A nanobody against the hydroxyacylglutathione hydrolase GloC

A phenylalanine, set on a strand amid other nonpolar side chains and bordered by loops, was the landmark of this site on GloC, a hydroxyacylglutathione hydrolase from Pseudomonadota. The binder was a nanobody of 121 residues. Every structure and binding effect described here was computed, and none was measured.

Target sequence: MYGFPNVRSFIPDRWLAQGDTVRFGNVELQVLHCPGHTPGHVVFFSDAARLAFVGDVLFKGSVGRTDFPRGDFDALMDSIRLKLWPLGDDVTFISGHGPSSTFGEERKYTPFLSGRFG

Starting nanobody: QVQLVESGGGLVQPGGSLRLSCAASGINGEILAMGWYRQAPGKQRELVARSVIGISPYYADSVKGRFTISRDNDKSTVYLQMNSLKPEDTAVYYCNIFEIDPGTGSLSLSWGQGTQVTVSS

Numbering runs sequentially along each chain and follows no antibody scheme. Each mutant was built on the template, meaning the best design up to that point, and compared with it.

At the start, that phenylalanine, target F53, met binder L32 in CDR1 and F98 in CDR3. Binder L107 lay against target F24 and V27, and the backbones of binder L107 and L109 hydrogen-bonded to target N26. In CDR2, binder R50 hydrogen-bonded to target T92 and to the backbones of target A49, R50 and D90.

The first mutant paired I53E in CDR2 with S108N in CDR3. It outperformed the starting design in silico and became the template. Binder S108 had only brushed target N26 and V27, whereas the longer asparagine hydrogen-bonded to N26. Binder position 53 made no lasting contact before or after. The new bond was the visible gain, though the mutations were not tested apart.

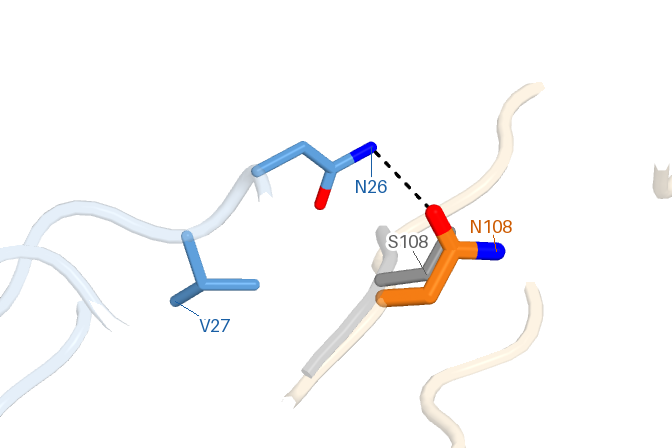
S108N beside target N26 and V27, with the old side chain in gray, the new one in orange and target residues in blue. These views use one predicted model apiece and draw its polar contacts as dashes; only those that persist from model to model count as bonds in the text.

Next came N28K in CDR1, I55V in CDR2 and I100V in CDR3. The prediction was essentially unchanged, and the template stayed. Binder position 28 remained off the interface, and valine at 55 rested on target S100 as isoleucine had. Binder V100 gave up packing on target F4 and merely grazed G3 and P5, while binder R50 lost its bond to the target A49 backbone.

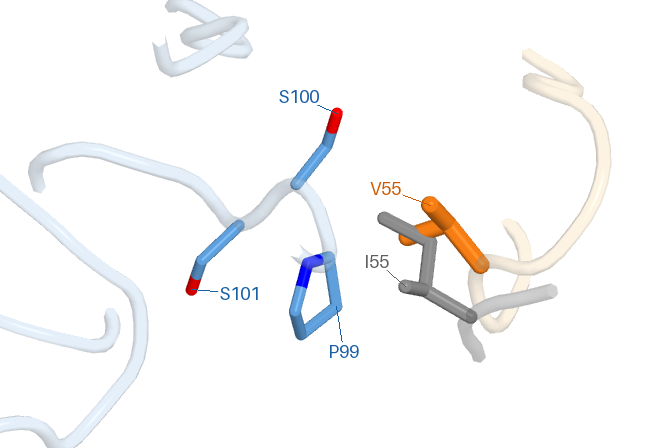
I55V beside target P99, S100 and S101.

With S106T and L107D in CDR3, the mutant came out behind in the prediction and was dropped. Binder L107 had sat among target F4, F24, V27 and F53, with a backbone bond to N26. The nanobody now took a different pose, with D107 forming a salt bridge to target R107 and T106 grazing target G115. A carboxylate is costly to bury among nonpolar groups, which probably disfavored the original pose.

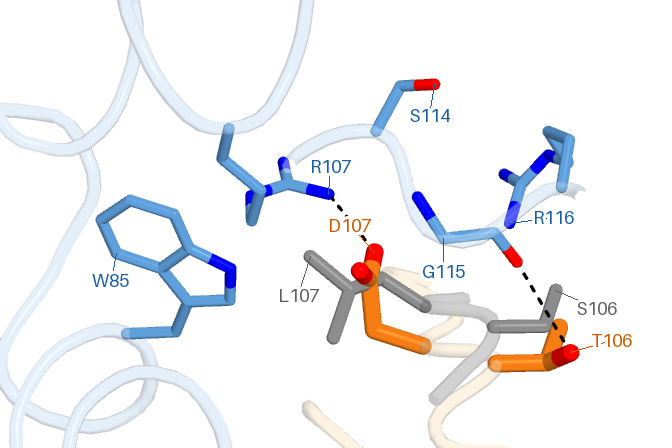
L107D and S106T near target W85, R107, S114, G115 and R116, with the old binder laid onto the new pose.

For N28S in CDR1 with I100V and G105R in CDR3, the predicted effect was positive, and all three were kept. Binder G105 had barely reached the target, but arginine, whose long stem can lie along an aromatic ring, packed on target F10. Binder V100 traded target F4 for P5 and F10, and binder L107 also moved from F4 to F10. S28 made no steady contact. CDR3 seemed to have settled around F10, but no single mutation could be credited.

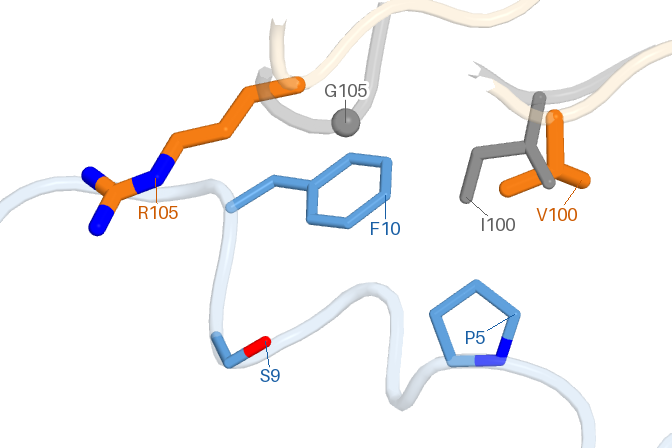
G105R and I100V near target P5, S9 and F10, with the old binder laid onto the new pose.

I55V was then tried with T104R in CDR3. By the model this mutant was more likely to bind, and it became the template. Binder V55 lay against target S101 as well as S100, while position 104 had no steady partner as either threonine or arginine. Since I55V had also been part of an unchanged result, these contacts explained little of the gain.

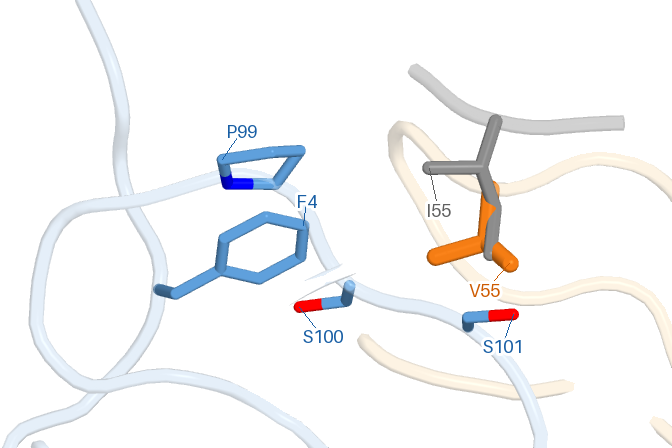
I55V near target F4, P99, S100 and S101.

The mutant carrying L32I in CDR1 and S106G in CDR3 underperformed by a wide margin in silico and was set aside. Binder L32 had spanned target F4, F53 and I94, but isoleucine, which branches closer to the backbone, reached only F53. G106 lost the serine's faint contacts, and binder L107 left target F10. Binder R50 switched its backbone partner from target D90 to A49. Poorer packing at 32 and a looser CDR3 were both plausible causes.

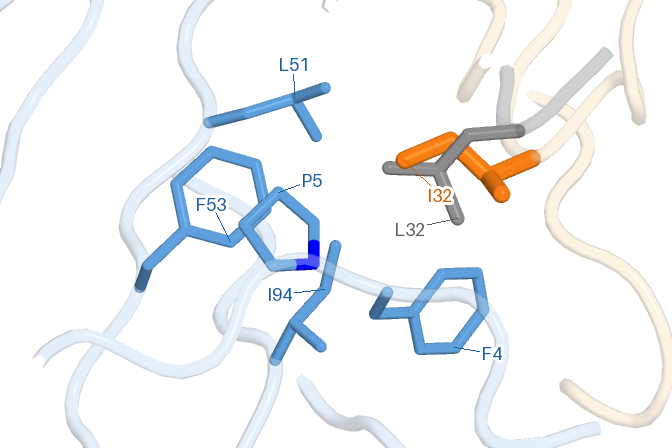
L32I near target F4, P5, L51, F53 and I94.

R50M, V52I and V55L, all in CDR2, had a strongly negative predicted effect and were rejected. In the template, binder R50 packed on target L51 and hydrogen-bonded to T92 and the D90 backbone, binder V52 rested on T92, and binder V55 on S100 and S101. The mutant could not be placed with confidence, so there were no new contacts to read. Added bulk at 52 and 55 might have crowded this face, but that remained a guess.

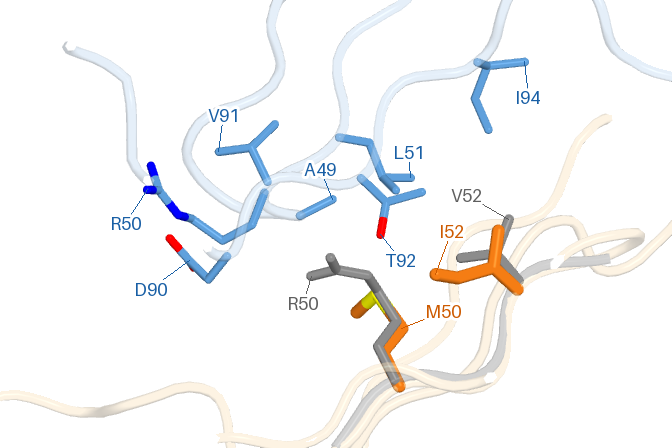
R50M and V52I near target A49, R50, L51, D90, V91, T92 and I94, with the mutant laid onto the earlier design's pose.

R105M, L107M and L109Y in CDR3 left the nanobody less likely to bind, by the model, and none was retained. Binder M105 still packed on target F10, and Y109 kept the leucine's contacts with target N26, A48 and A49. M107 held on to target F24, V27, L29 and the N26 backbone, but exchanged F10 for F4 and F53. Binder R50 again changed backbone partners. With so much preserved, the contacts did not explain the decline.

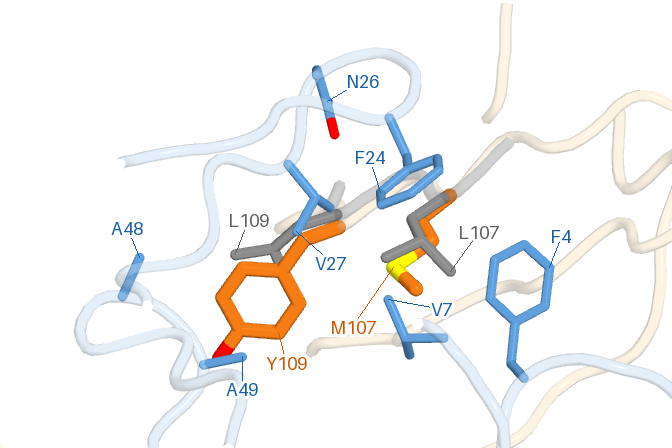
L107M and L109Y near target F4, V7, F24, N26, V27, A48 and A49.

When L32V in CDR1 was combined with S106W in CDR3, the mutant fell far behind in the prediction, and the template stood. Binder V32 kept target I94 but lost F4 and F53. W106 packed only on target G25. New contacts from binder A33 to target L51, and from binder R50 to the target backbone, did not compensate. As with isoleucine, a beta-branched residue at 32 seemed to cover the nonpolar patch poorly, though position 106 had changed both times.

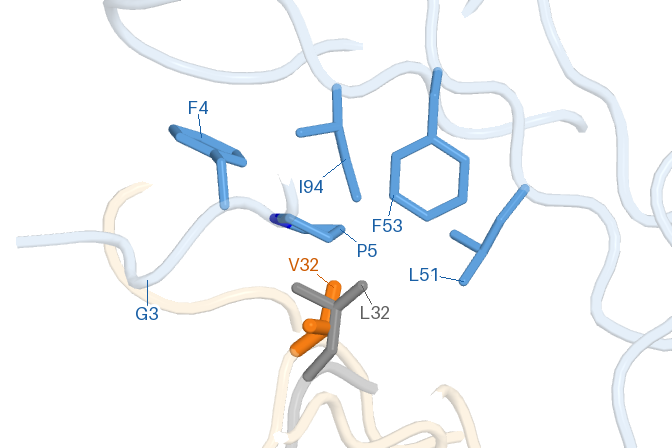
L32V near target G3, F4, P5, L51, F53 and I94.

A33Y in CDR1 with Y58S in CDR2 underperformed in silico and was not kept. Where alanine had just brushed target L51, binder Y33 packed on it and hydrogen-bonded to the target A49 backbone. S58, however, lost the tyrosine's contact with target D90. Binder V52 came off target T92, and binder R50 traded the D90 backbone for those of target A49 and R50. The losses around D90 and T92 may have outweighed the gains.

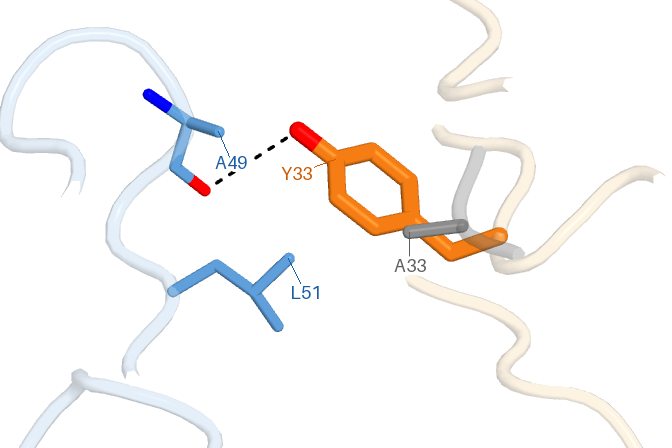
A33Y beside target A49 and L51.

R50S, made alone in CDR2, came out ahead in the prediction and was carried forward. The arginine's packing on target L51 and its bonds to target D90 and T92 disappeared, and serine hardly touched T92. In exchange, binder A33 packed on L51, and framework Y37 packed on target R50 and hydrogen-bonded to the target A48 backbone. Removing a long side chain probably let the nanobody seat more closely, and it also took away a positive charge near the target's own R50. The earlier methionine, still long and accompanied by other mutations, might not have made that room.

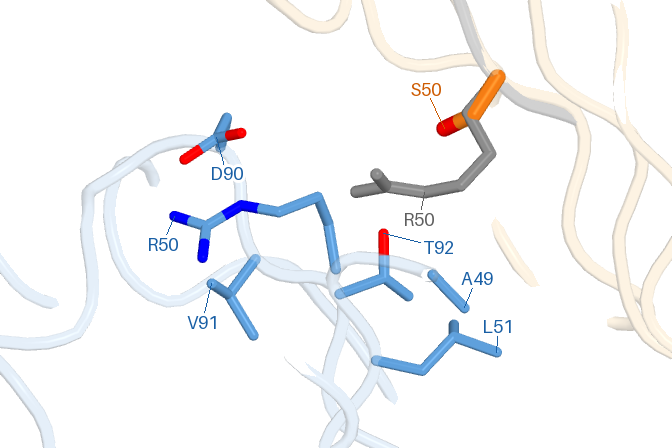
R50S near target A49, R50, L51, D90, V91 and T92.

The predicted effect of L107H alone in CDR3 was negative, so leucine stayed. Histidine kept target F24, V27 and the backbone bond with N26, but packed on F4 in place of F10. Binder L32 and V100 both lost target P5. A flat, polar ring appeared to suit this nonpolar hollow less well and to disturb its neighbors.

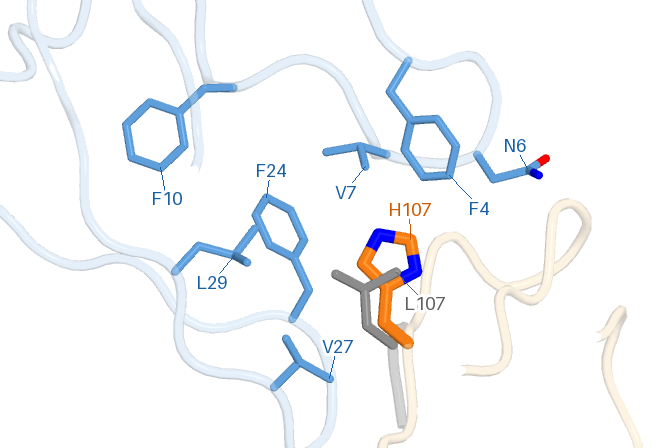
L107H near target F4, N6, V7, F10, F24, V27 and L29.

R105G, a reversion in CDR3, left the nanobody about as likely to bind, by the model, and the template was retained. The arginine's packing on target F10 gave way to a faint touch on F24. Binder L107 also lost F10, and binder L32 lost target P5. Those contacts thus seemed dispensable here, which cast doubt on G105R as the source of the earlier gain.

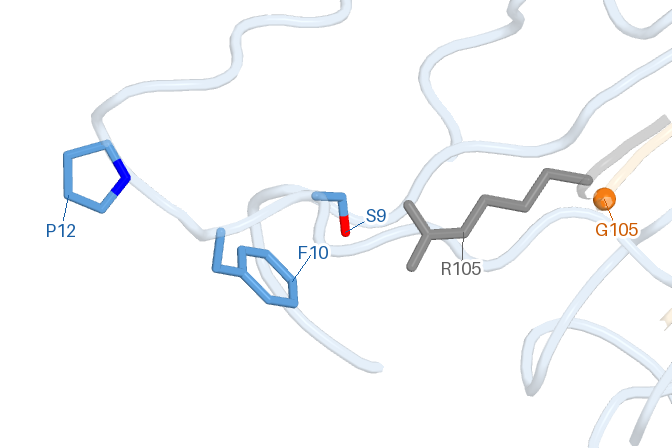
R105G near target S9, F10 and P12.

L32Y in CDR1 and L107I in CDR3 together came out behind in the prediction and were discarded. Binder Y32 added target F4 and I94 to the leucine's P5 and F53, and framework L47 reached target D90. I107 kept target F10, F24 and V27 and added V7, but lost the backbone bond with N26. Branching near the backbone may have upset that pairing, although the tyrosine could also have been responsible.

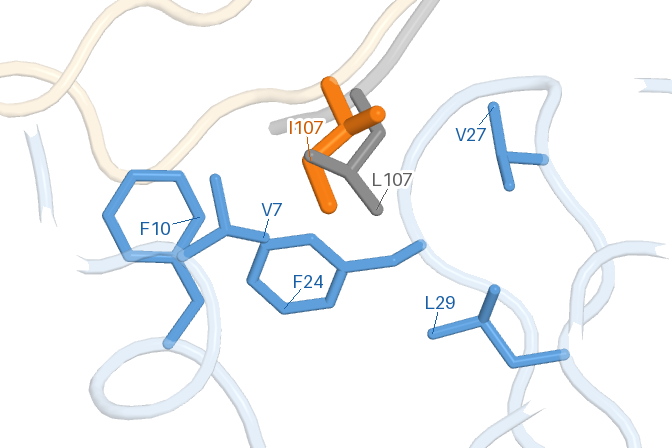
L107I near target V7, F10, F24, V27 and L29.

V52G in CDR2 with V100I in CDR3 made the mutant much less likely to bind, by the model, and neither was adopted. Binder V52 had packed on target L51 and T92, where glycine offered nothing. Binder A33 lost L51, V55 lost T92 and L32 lost P5, despite gains for binder L47 on target D90 and L107 on F53. Since I100 touched target P5 just as valine had, the gap at 52 was the likelier cause.

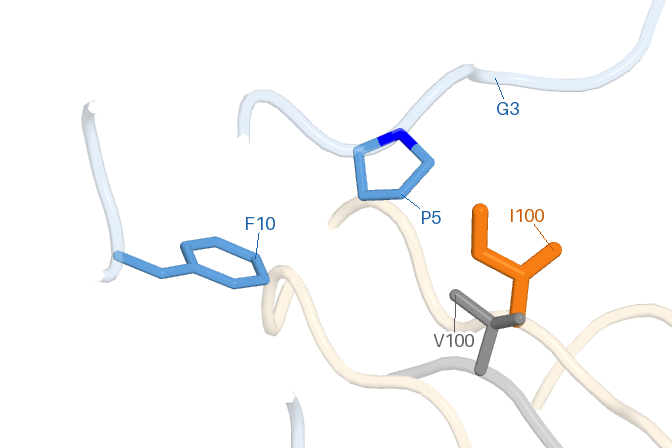
V100I near target G3, P5 and F10.

For F98S and V100L in CDR3, the predicted effect was strongly negative, and the template was left as it was. Binder F98 had bridged target V27, A49, L51 and F53, whereas serine only skimmed A49 and L51. L100 added target F24 to P5, but the pose shifted. Binder L32, A33 and Y37 lost contacts, and binder K64 came near the like charge of target K108. The ring had probably anchored the center of the interface.

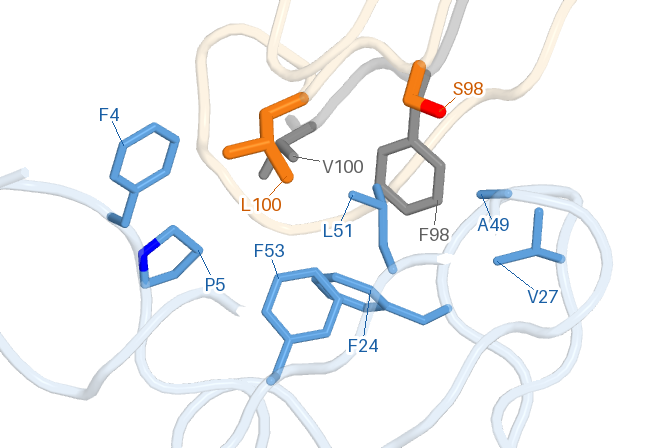
F98S and V100L near target F4, P5, F24, V27, A49, L51 and F53.

The best design overall was the template established by R50S, carrying N28S, R50S, I53E, I55V, I100V, T104R, G105R and S108N. It far outperformed the start in silico, with a confidently modelled interface that included a salt bridge from framework D61 to target K108.

Final nanobody: QVQLVESGGGLVQPGGSLRLSCAASGISGEILAMGWYRQAPGKQRELVASSVEGVSPYYADSVKGRFTISRDNDKSTVYLQMNSLKPEDTAVYYCNIFEVDPGRRSLNLSWGQGTQVTVSS

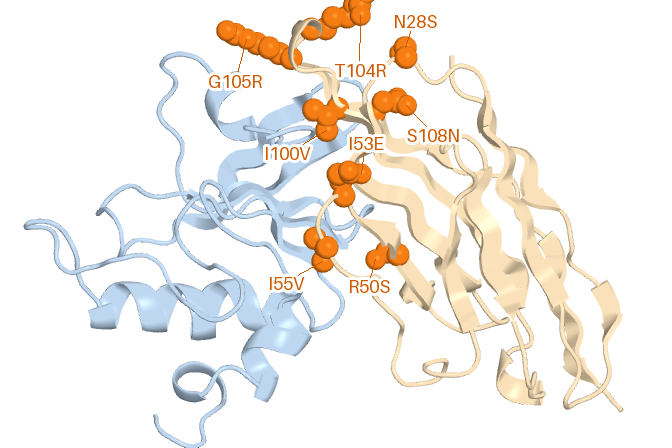
The whole final complex, with the target in pale blue, the binder in pale orange and side chains that differ from the start as orange spheres.

On this target, the predictions favored nonpolar cover for the patch formed by target F24, V27, L51 and F53, supplied by phenylalanine at binder 98 and leucines at 32 and 107. They favored hydrogen bonds to target N26, from the backbone at binder 107 and 109 and from asparagine at 108. In CDR2 they favored a small serine at 50, with framework Y37 reaching the target A48 and A49 backbone, valines at 52 and 55 against target T92, and tyrosine at 58 over target D90. Binder position 105 accepted arginine or glycine.

The predictions argued against polar or charged side chains at binder 107, beta-branched ones at 32, and stripping the side chain at 52, 58 or 98. Of these preferences, only serine over arginine at 50, leucine over histidine at 107 and the tolerance at 105 rested on single mutations; the rest were inferred from combined changes and modelled contacts.